# An antibody Fv against MntR, mutation by mutation

Our target was the bacterial transcriptional regulator MntR: MAITEAVENYLETILILSKKQPDVHAIDICSYLGYSRPTVSIILKKMKDEGLVTVDNDNHIRLTDSGLEVAERIYDRHEILSEFFEFLGVDRDTAAEDACKVEHDLSPATFRLLKEHYLKISGENKGE

The starting Fv, with each chain numbered sequentially, was: VH: QVQLQESGAELVRPGASVKLSCKASGYISINDLLNWVKQRPGQGLEWIGNINLYSGNINYNQKFKDKATLTVDKSSNTAYIQLSSPTSEDSAVYYCTRDRPIRNYWGQGTTLTVSA VL: DIQLTQSPALMSASPGEKVTMTCSASSSVYFIYWYQQKPRSSPKPWIYLTSRLKSGVPARFSGSGSGTSYSLTISSMEAEDAATYYCQQFSSSSVTFGGGTKLELK

Every structure here was modelled and every effect on binding was predicted from those models, so nothing was measured.

## Light CDR1 and the heavy CDR3 arginines

We began with light Y30I, and predicted binding was far weaker. This CDR1 tyrosine had rested against target S18, P22, V24 and R62, with hydrogen bonds to R62 and the backbone of I61 and L63. Isoleucine has neither the ring nor the hydroxyl, which may explain the drop, but the mutant gave no reliable structure to check.

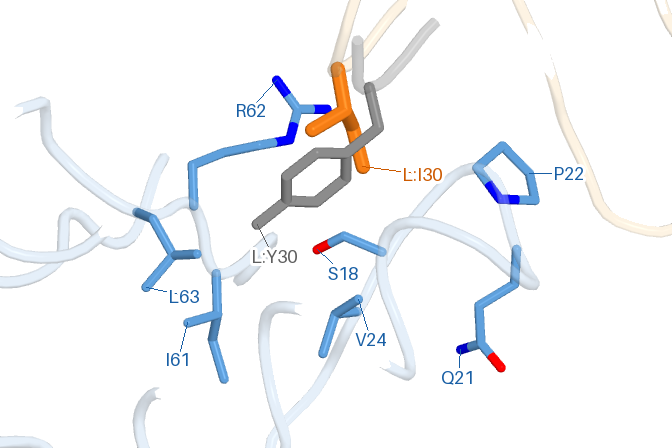
Light Y30I, with the old side chain gray, the new one orange, and target residues including S18, P22 and R62 blue. Here and below, any dashes link polar atoms that lie close in one sampled model; the text follows the consensus of the predictions, so the two can differ.

In round two, heavy R103K lowered predicted affinity. The CDR3 arginine had formed salt bridges with target E79, E83 and E124, whereas lysine only grazed D76. Heavy Y54 gained a hydrogen bond to target D93, but that did not compensate. Since the charge was unchanged, arginine's reach and broad guanidinium group probably mattered.

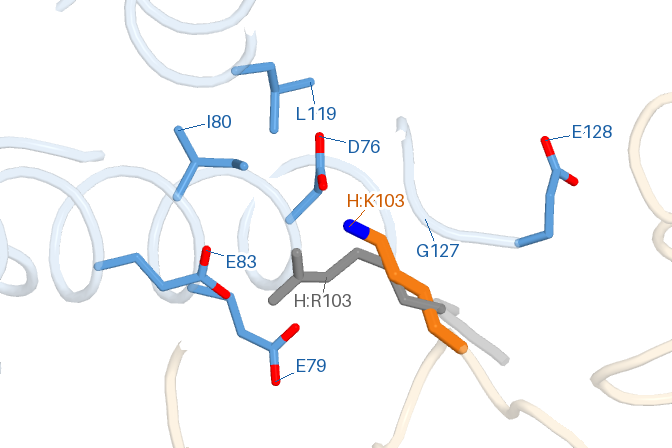
Heavy R103K, shown with target D76, E79 and E83.

Round three, light Y30V, also ranked lower than the parent sequence. The complex could not be modelled with confidence, though valine, like isoleucine, has no polar group to offer the target's backbone.

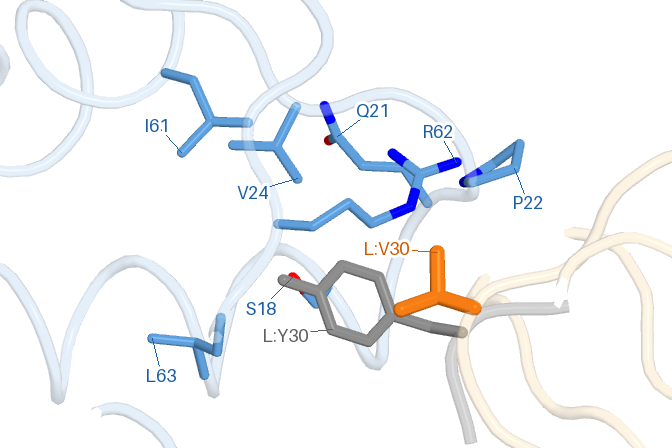
Light Y30V, shown with target S18, P22, V24 and R62.

Heavy R100K came in round four and left predicted affinity about the same. This other CDR3 arginine had paired with target E79 and E83, and lysine paired with E83 and E124. Light F90 lost its contact with target K19. Here one set of salt bridges seemed to serve as well as another.

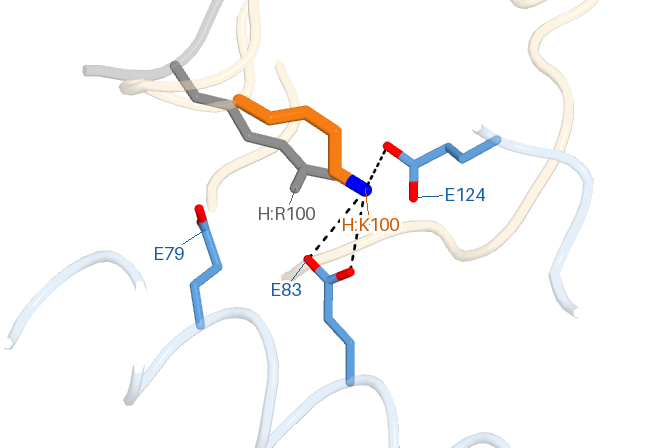
Heavy R100K, shown with target E79, E83 and E124.

What about alanine there? In round five, heavy R100A ranked about level with the parent sequence. The salt bridges disappeared, and the residue's backbone made a hydrogen bond to target K19. So the charge at heavy 100 apparently brought little net benefit. The starting Fv remained the parent sequence.

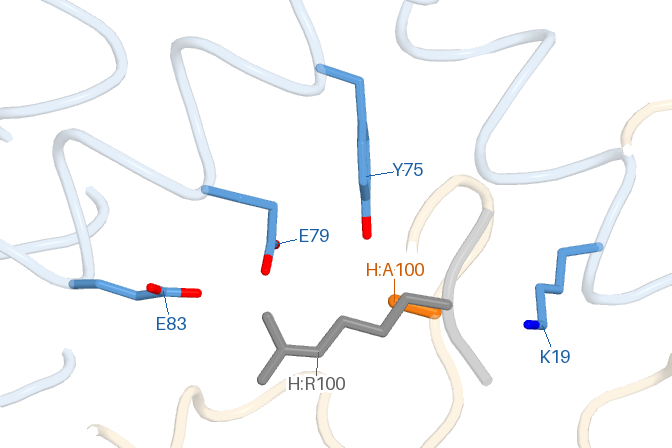
Heavy R100A, shown with target K19, Y75, E79 and E83.

## The light chain around target S18 to P22

Round six combined light Y30N and light S92N, and predicted affinity increased. N30 gave up the tyrosine's bonds to target I61, R62 and L63 and instead hydrogen-bonded to the backbone of S18, Q21 and P22, a job that suits a short amide. In light CDR3, position 92 merely traded a faint contact with target K19 for one with K20. Light F31 replaced light F90 against target K19, and heavy R100 gained a salt bridge to target E124. This round could not separate the two mutations, and both entered the parent sequence.

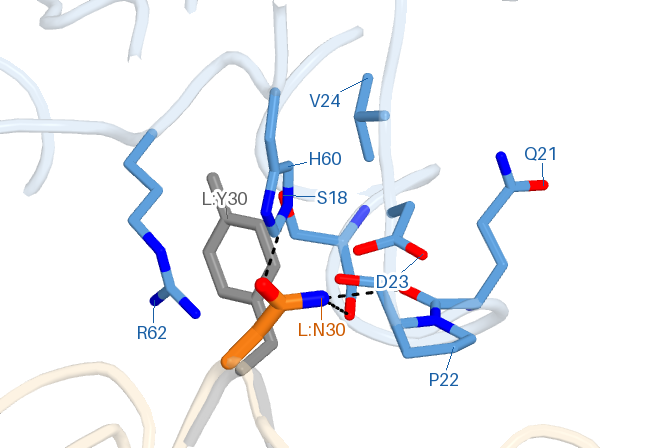
Light Y30N, shown with target S18, Q21, P22 and R62.

With light F31V and light S55K in round seven, predicted binding became much weaker. F31 had lain against target L15, S18, K19 and L68, while S55, in CDR2, had scarcely reached target E128. Losing the ring over those leucines was a plausible cause, but with paired mutations and no dependable structure, we could not assign the blame.

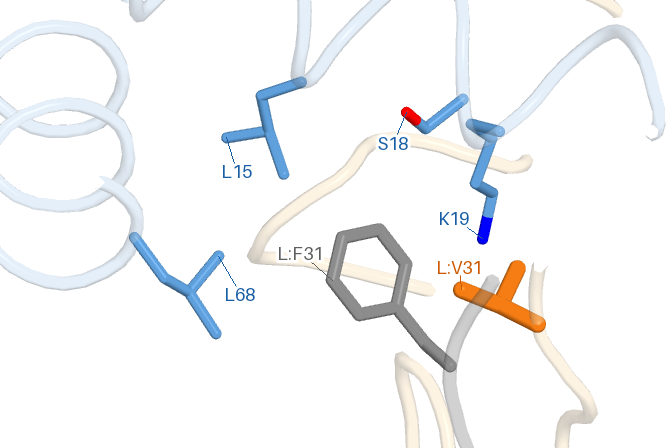
Light F31V, shown with target L15, S18, K19 and L68.

Round eight paired heavy Y54D with light L49Y, and the ranking hardly moved. In heavy CDR2, packing against target R92 became a salt bridge, and heavy I30 gained contact with that arginine too. In light CDR2, the leucine had touched target L68, while tyrosine also reached L15, K19 and E72 and hydrogen-bonded to K19. Heavy Q1 lost contact with target N125. The added contacts brought no net predicted gain, and neither mutation was kept.

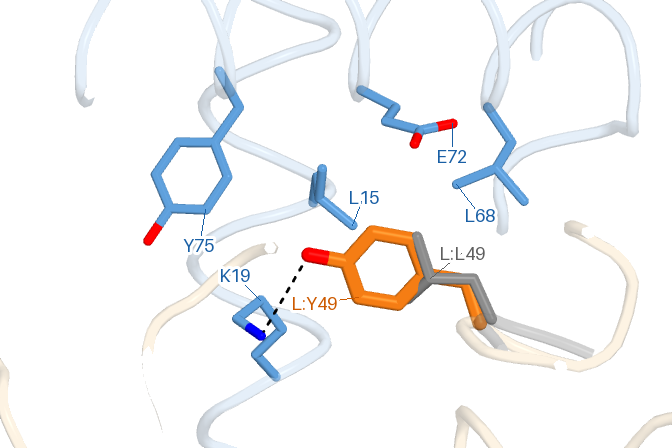
Light L49Y, shown with target L15, K19, L68 and E72.

Round nine was the reversion light N30Y, and predicted affinity decreased. Tyrosine recovered its bonds to the backbone of target I61 and L63, but those to S18, Q21 and P22 were lost, as was light F31's contact with target K19. Because light N92 stayed in place, this comparison isolated the advantage of asparagine at light 30.

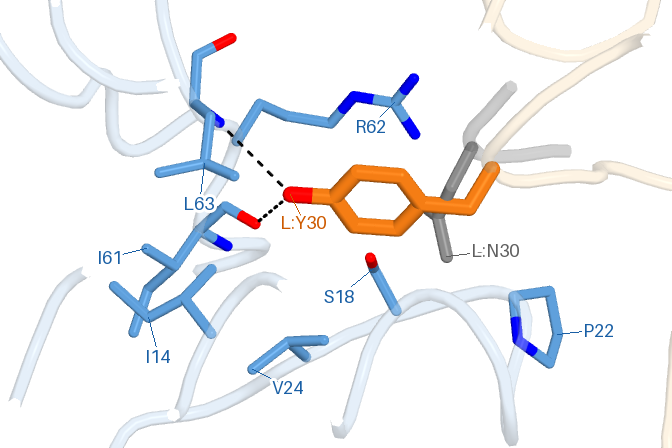
Light N30Y, shown with target S18, P22, I61, R62 and L63.

## The heavy loops and light CDR1 and CDR2

In round ten, heavy Y27K with heavy I102R ranked far lower. Y27, in CDR1, had leaned on target E83 and E86 and hydrogen-bonded to E86 and R92. I102, in CDR3, had sat against target Y75 and D76. You might expect positive charges to suit such acidic neighbours, yet no trustworthy pose emerged. Lost packing at either position may have been responsible.

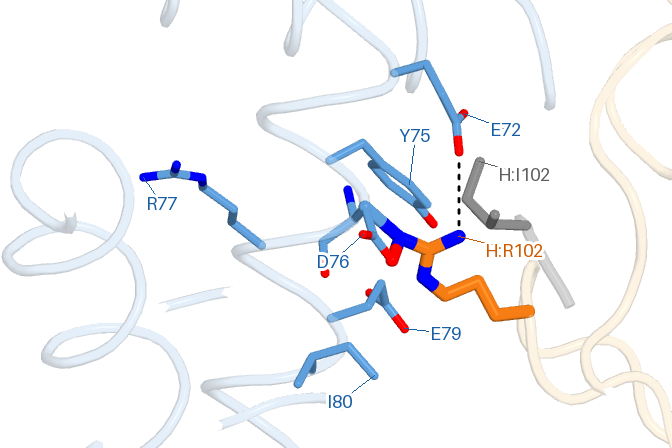
Heavy I102R, shown with target E72, Y75, D76 and E79.

Round eleven brought light S28N and light S51F, and predicted affinity fell sharply. Both serines had made only glancing contacts, S28 in CDR1 with target P22 and R62, and S51 in CDR2 with target D65 and L68. The mutant's placement was uncertain, and those slight contacts did not explain so large a loss.

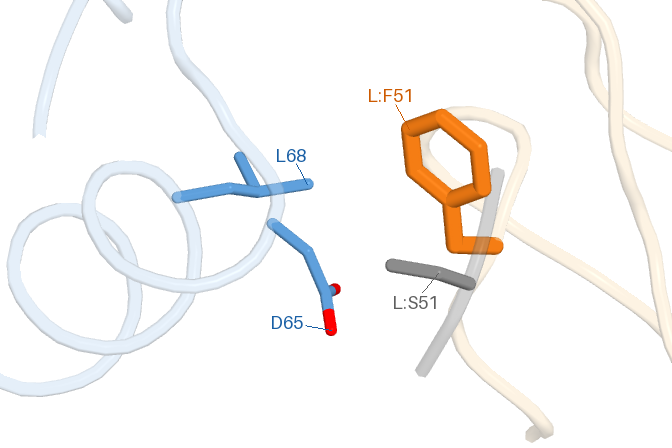
Light S51F, shown with target D65 and L68.

Light S51Y stood alone in round twelve, and predicted binding was again far weaker. There was no reliable model, but replacing this one serine beside target D65 and L68 was enough to cause a large loss. Perhaps the site had no room for an aromatic ring, which would also fit the preceding round.

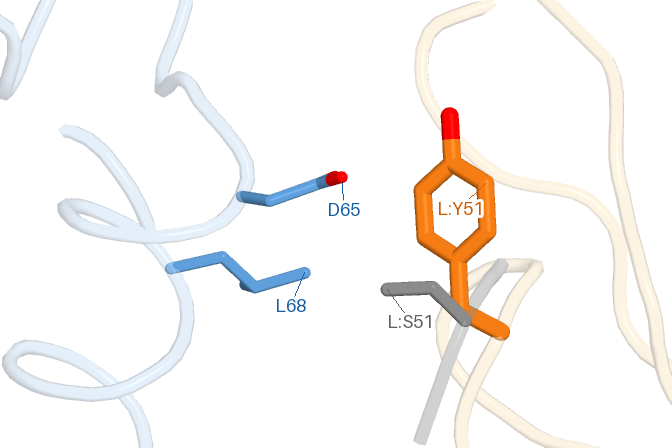
Light S51Y, shown with target D65 and L68.

Round thirteen, heavy S29V, ranked lower. This CDR1 serine had brushed target E83 and R92, and valine brushed only E83, while light N30 gained a hydrogen bond to target R62. The contacts offered no clear reason for the decline.

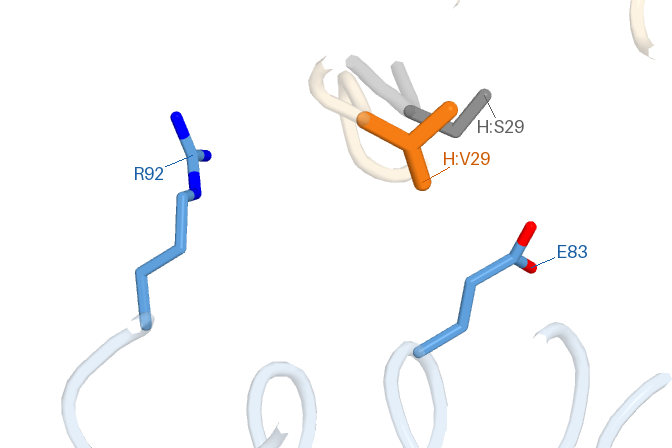
Heavy S29V, shown with target E83 and R92.

When round fourteen combined light N30Y with light R52K, predicted affinity decreased. Tyrosine again forfeited the bonds to the backbone of target S18, Q21 and P22. In CDR2, lysine kept the salt bridge to target E72 but lost arginine's packing against L68 and E72. Among other changes, heavy R100 lost its bridge to target E124. Since N30Y had already ranked lower alone, the lysine's effect stayed unresolved. The parent sequence was still that of round six.

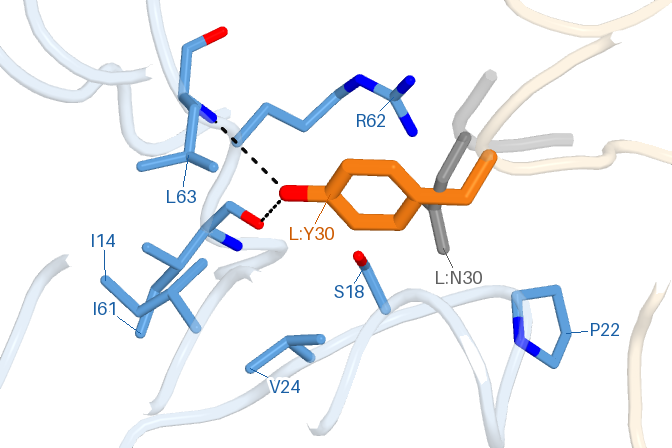
Light N30Y, shown with target S18, I61, R62 and L63.

## The CDR3 loops near target K19 and E79

Round fifteen introduced heavy R100N, and predicted binding was stronger. In the parent sequence the arginine had bridged to target E124. Asparagine instead hydrogen-bonded to target E79 and, through its backbone, to K19.

The whole pose shifted as well. Heavy N31 gained a hydrogen bond to target Y75, and heavy Y27 met target S82 while losing its bond to E86. Heavy Q1 and Q3 left target N125 and E124, and heavy D32 came near the like charge of target E79. As lysine and alanine had made little difference earlier, the gain probably reflected the amide and the new fit more than the removal of charge. R100N was carried forward.

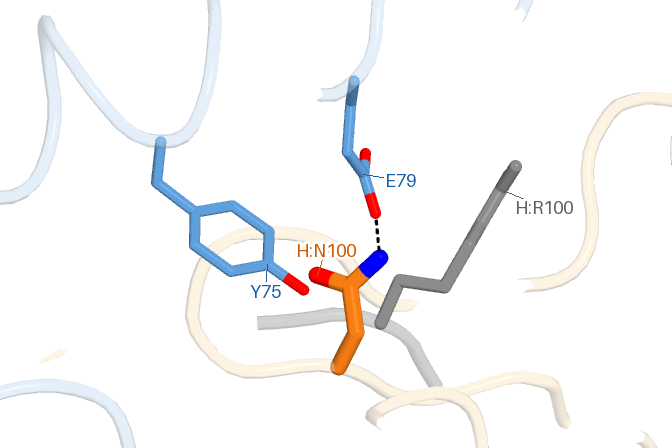
Heavy R100N, with the old binder laid onto the new pose, shown with target Y75 and E79.

Next door, heavy P101V left predicted affinity essentially unchanged in round sixteen. Valine covered the same target residues as proline, L15, I16 and Y75, suggesting that either compact nonpolar side chain suited this patch. Elsewhere, hydrogen bonds formed from heavy I28 to target R92 and from heavy N31 to target K20, while heavy N100 lost its bond to target K19. Proline stayed.

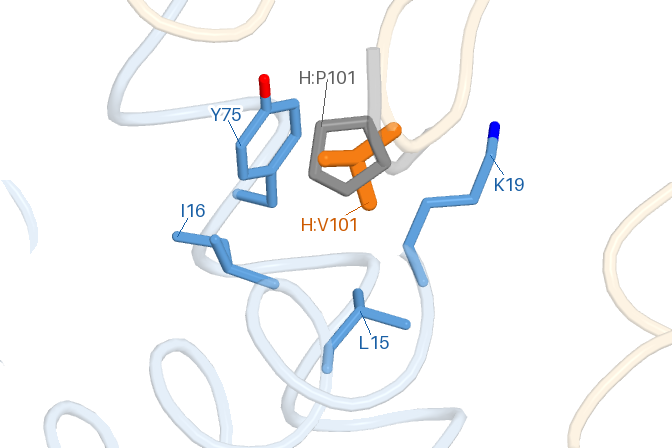
Heavy P101V, shown with target L15, I16, K19 and Y75.

In round seventeen, light F90T ranked higher and was kept. Both residues at this CDR3 position lay against target K19, and light N30 gained a hydrogen bond to target R62. A smaller, polar neighbour may have suited the lysine, but the contacts did not settle the reason, since the same R62 bond had appeared with the lower-ranking heavy S29V.

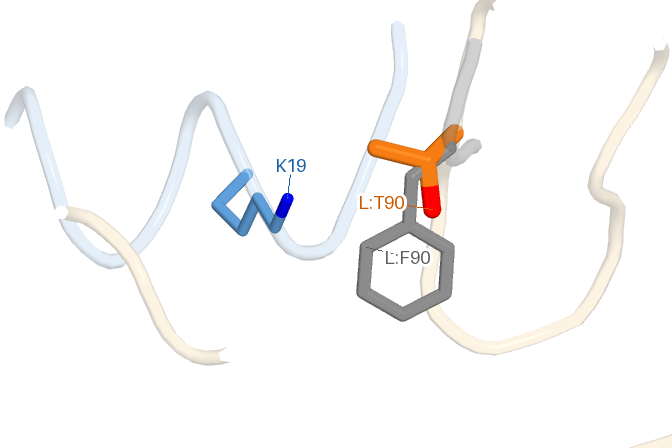
Light F90T, shown with target K19.

## The interface as a whole

The best design carried heavy R100N and light Y30N, F90T and S92N. It ranked far higher than the starting Fv, and its interface was modelled with confidence.

Its sequence was: VH: QVQLQESGAELVRPGASVKLSCKASGYISINDLLNWVKQRPGQGLEWIGNINLYSGNINYNQKFKDKATLTVDKSSNTAYIQLSSPTSEDSAVYYCTRDNPIRNYWGQGTTLTVSA VL: DIQLTQSPALMSASPGEKVTMTCSASSSVNFIYWYQQKPRSSPKPWIYLTSRLKSGVPARFSGSGSGTSYSLTISSMEAEDAATYYCQQTSNSSVTFGGGTKLELK

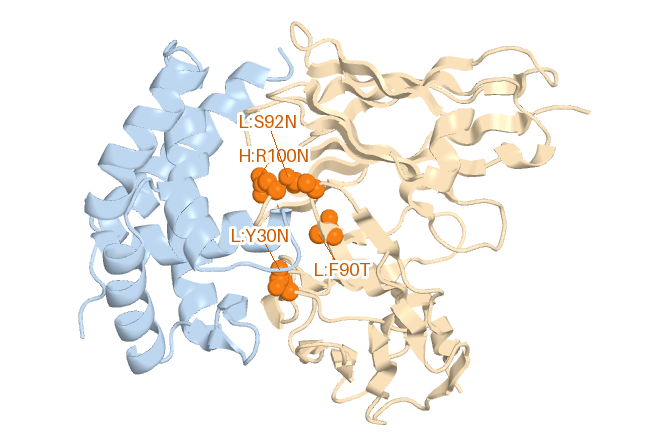
The final complex, with the target pale blue, the binder pale orange, and side chains that differ from the start as orange spheres.

So what did MntR want from a binder? On the light chain, the predictions favored asparagine at 30, bonded to the backbone of target S18, Q21 and P22, and threonine over phenylalanine at 90, beside target K19. Light F31 and L49 provided nonpolar cover for target L15 and L68, while light Y48 and R52 engaged target E72, although none of those four was mutated alone.

On the heavy chain, the predictions favored a neutral amide at 100 facing target E79, and a compact nonpolar residue at 101 against target L15, I16 and Y75. They preferred arginine to lysine at 103, which ended up bridging target D76 and E79. Heavy Y27 and I102 supplied packing along the same acidic stretch.

The predictions argued against branched nonpolar residues at light 30, aromatic rings at light 51 and valine at heavy 29. They also disfavored making heavy 27 and 102 both basic, and pairing light F31V with S55K. Even on this acidic surface, the shape and hydrogen bonding of a side chain appeared to count for more than positive charge alone.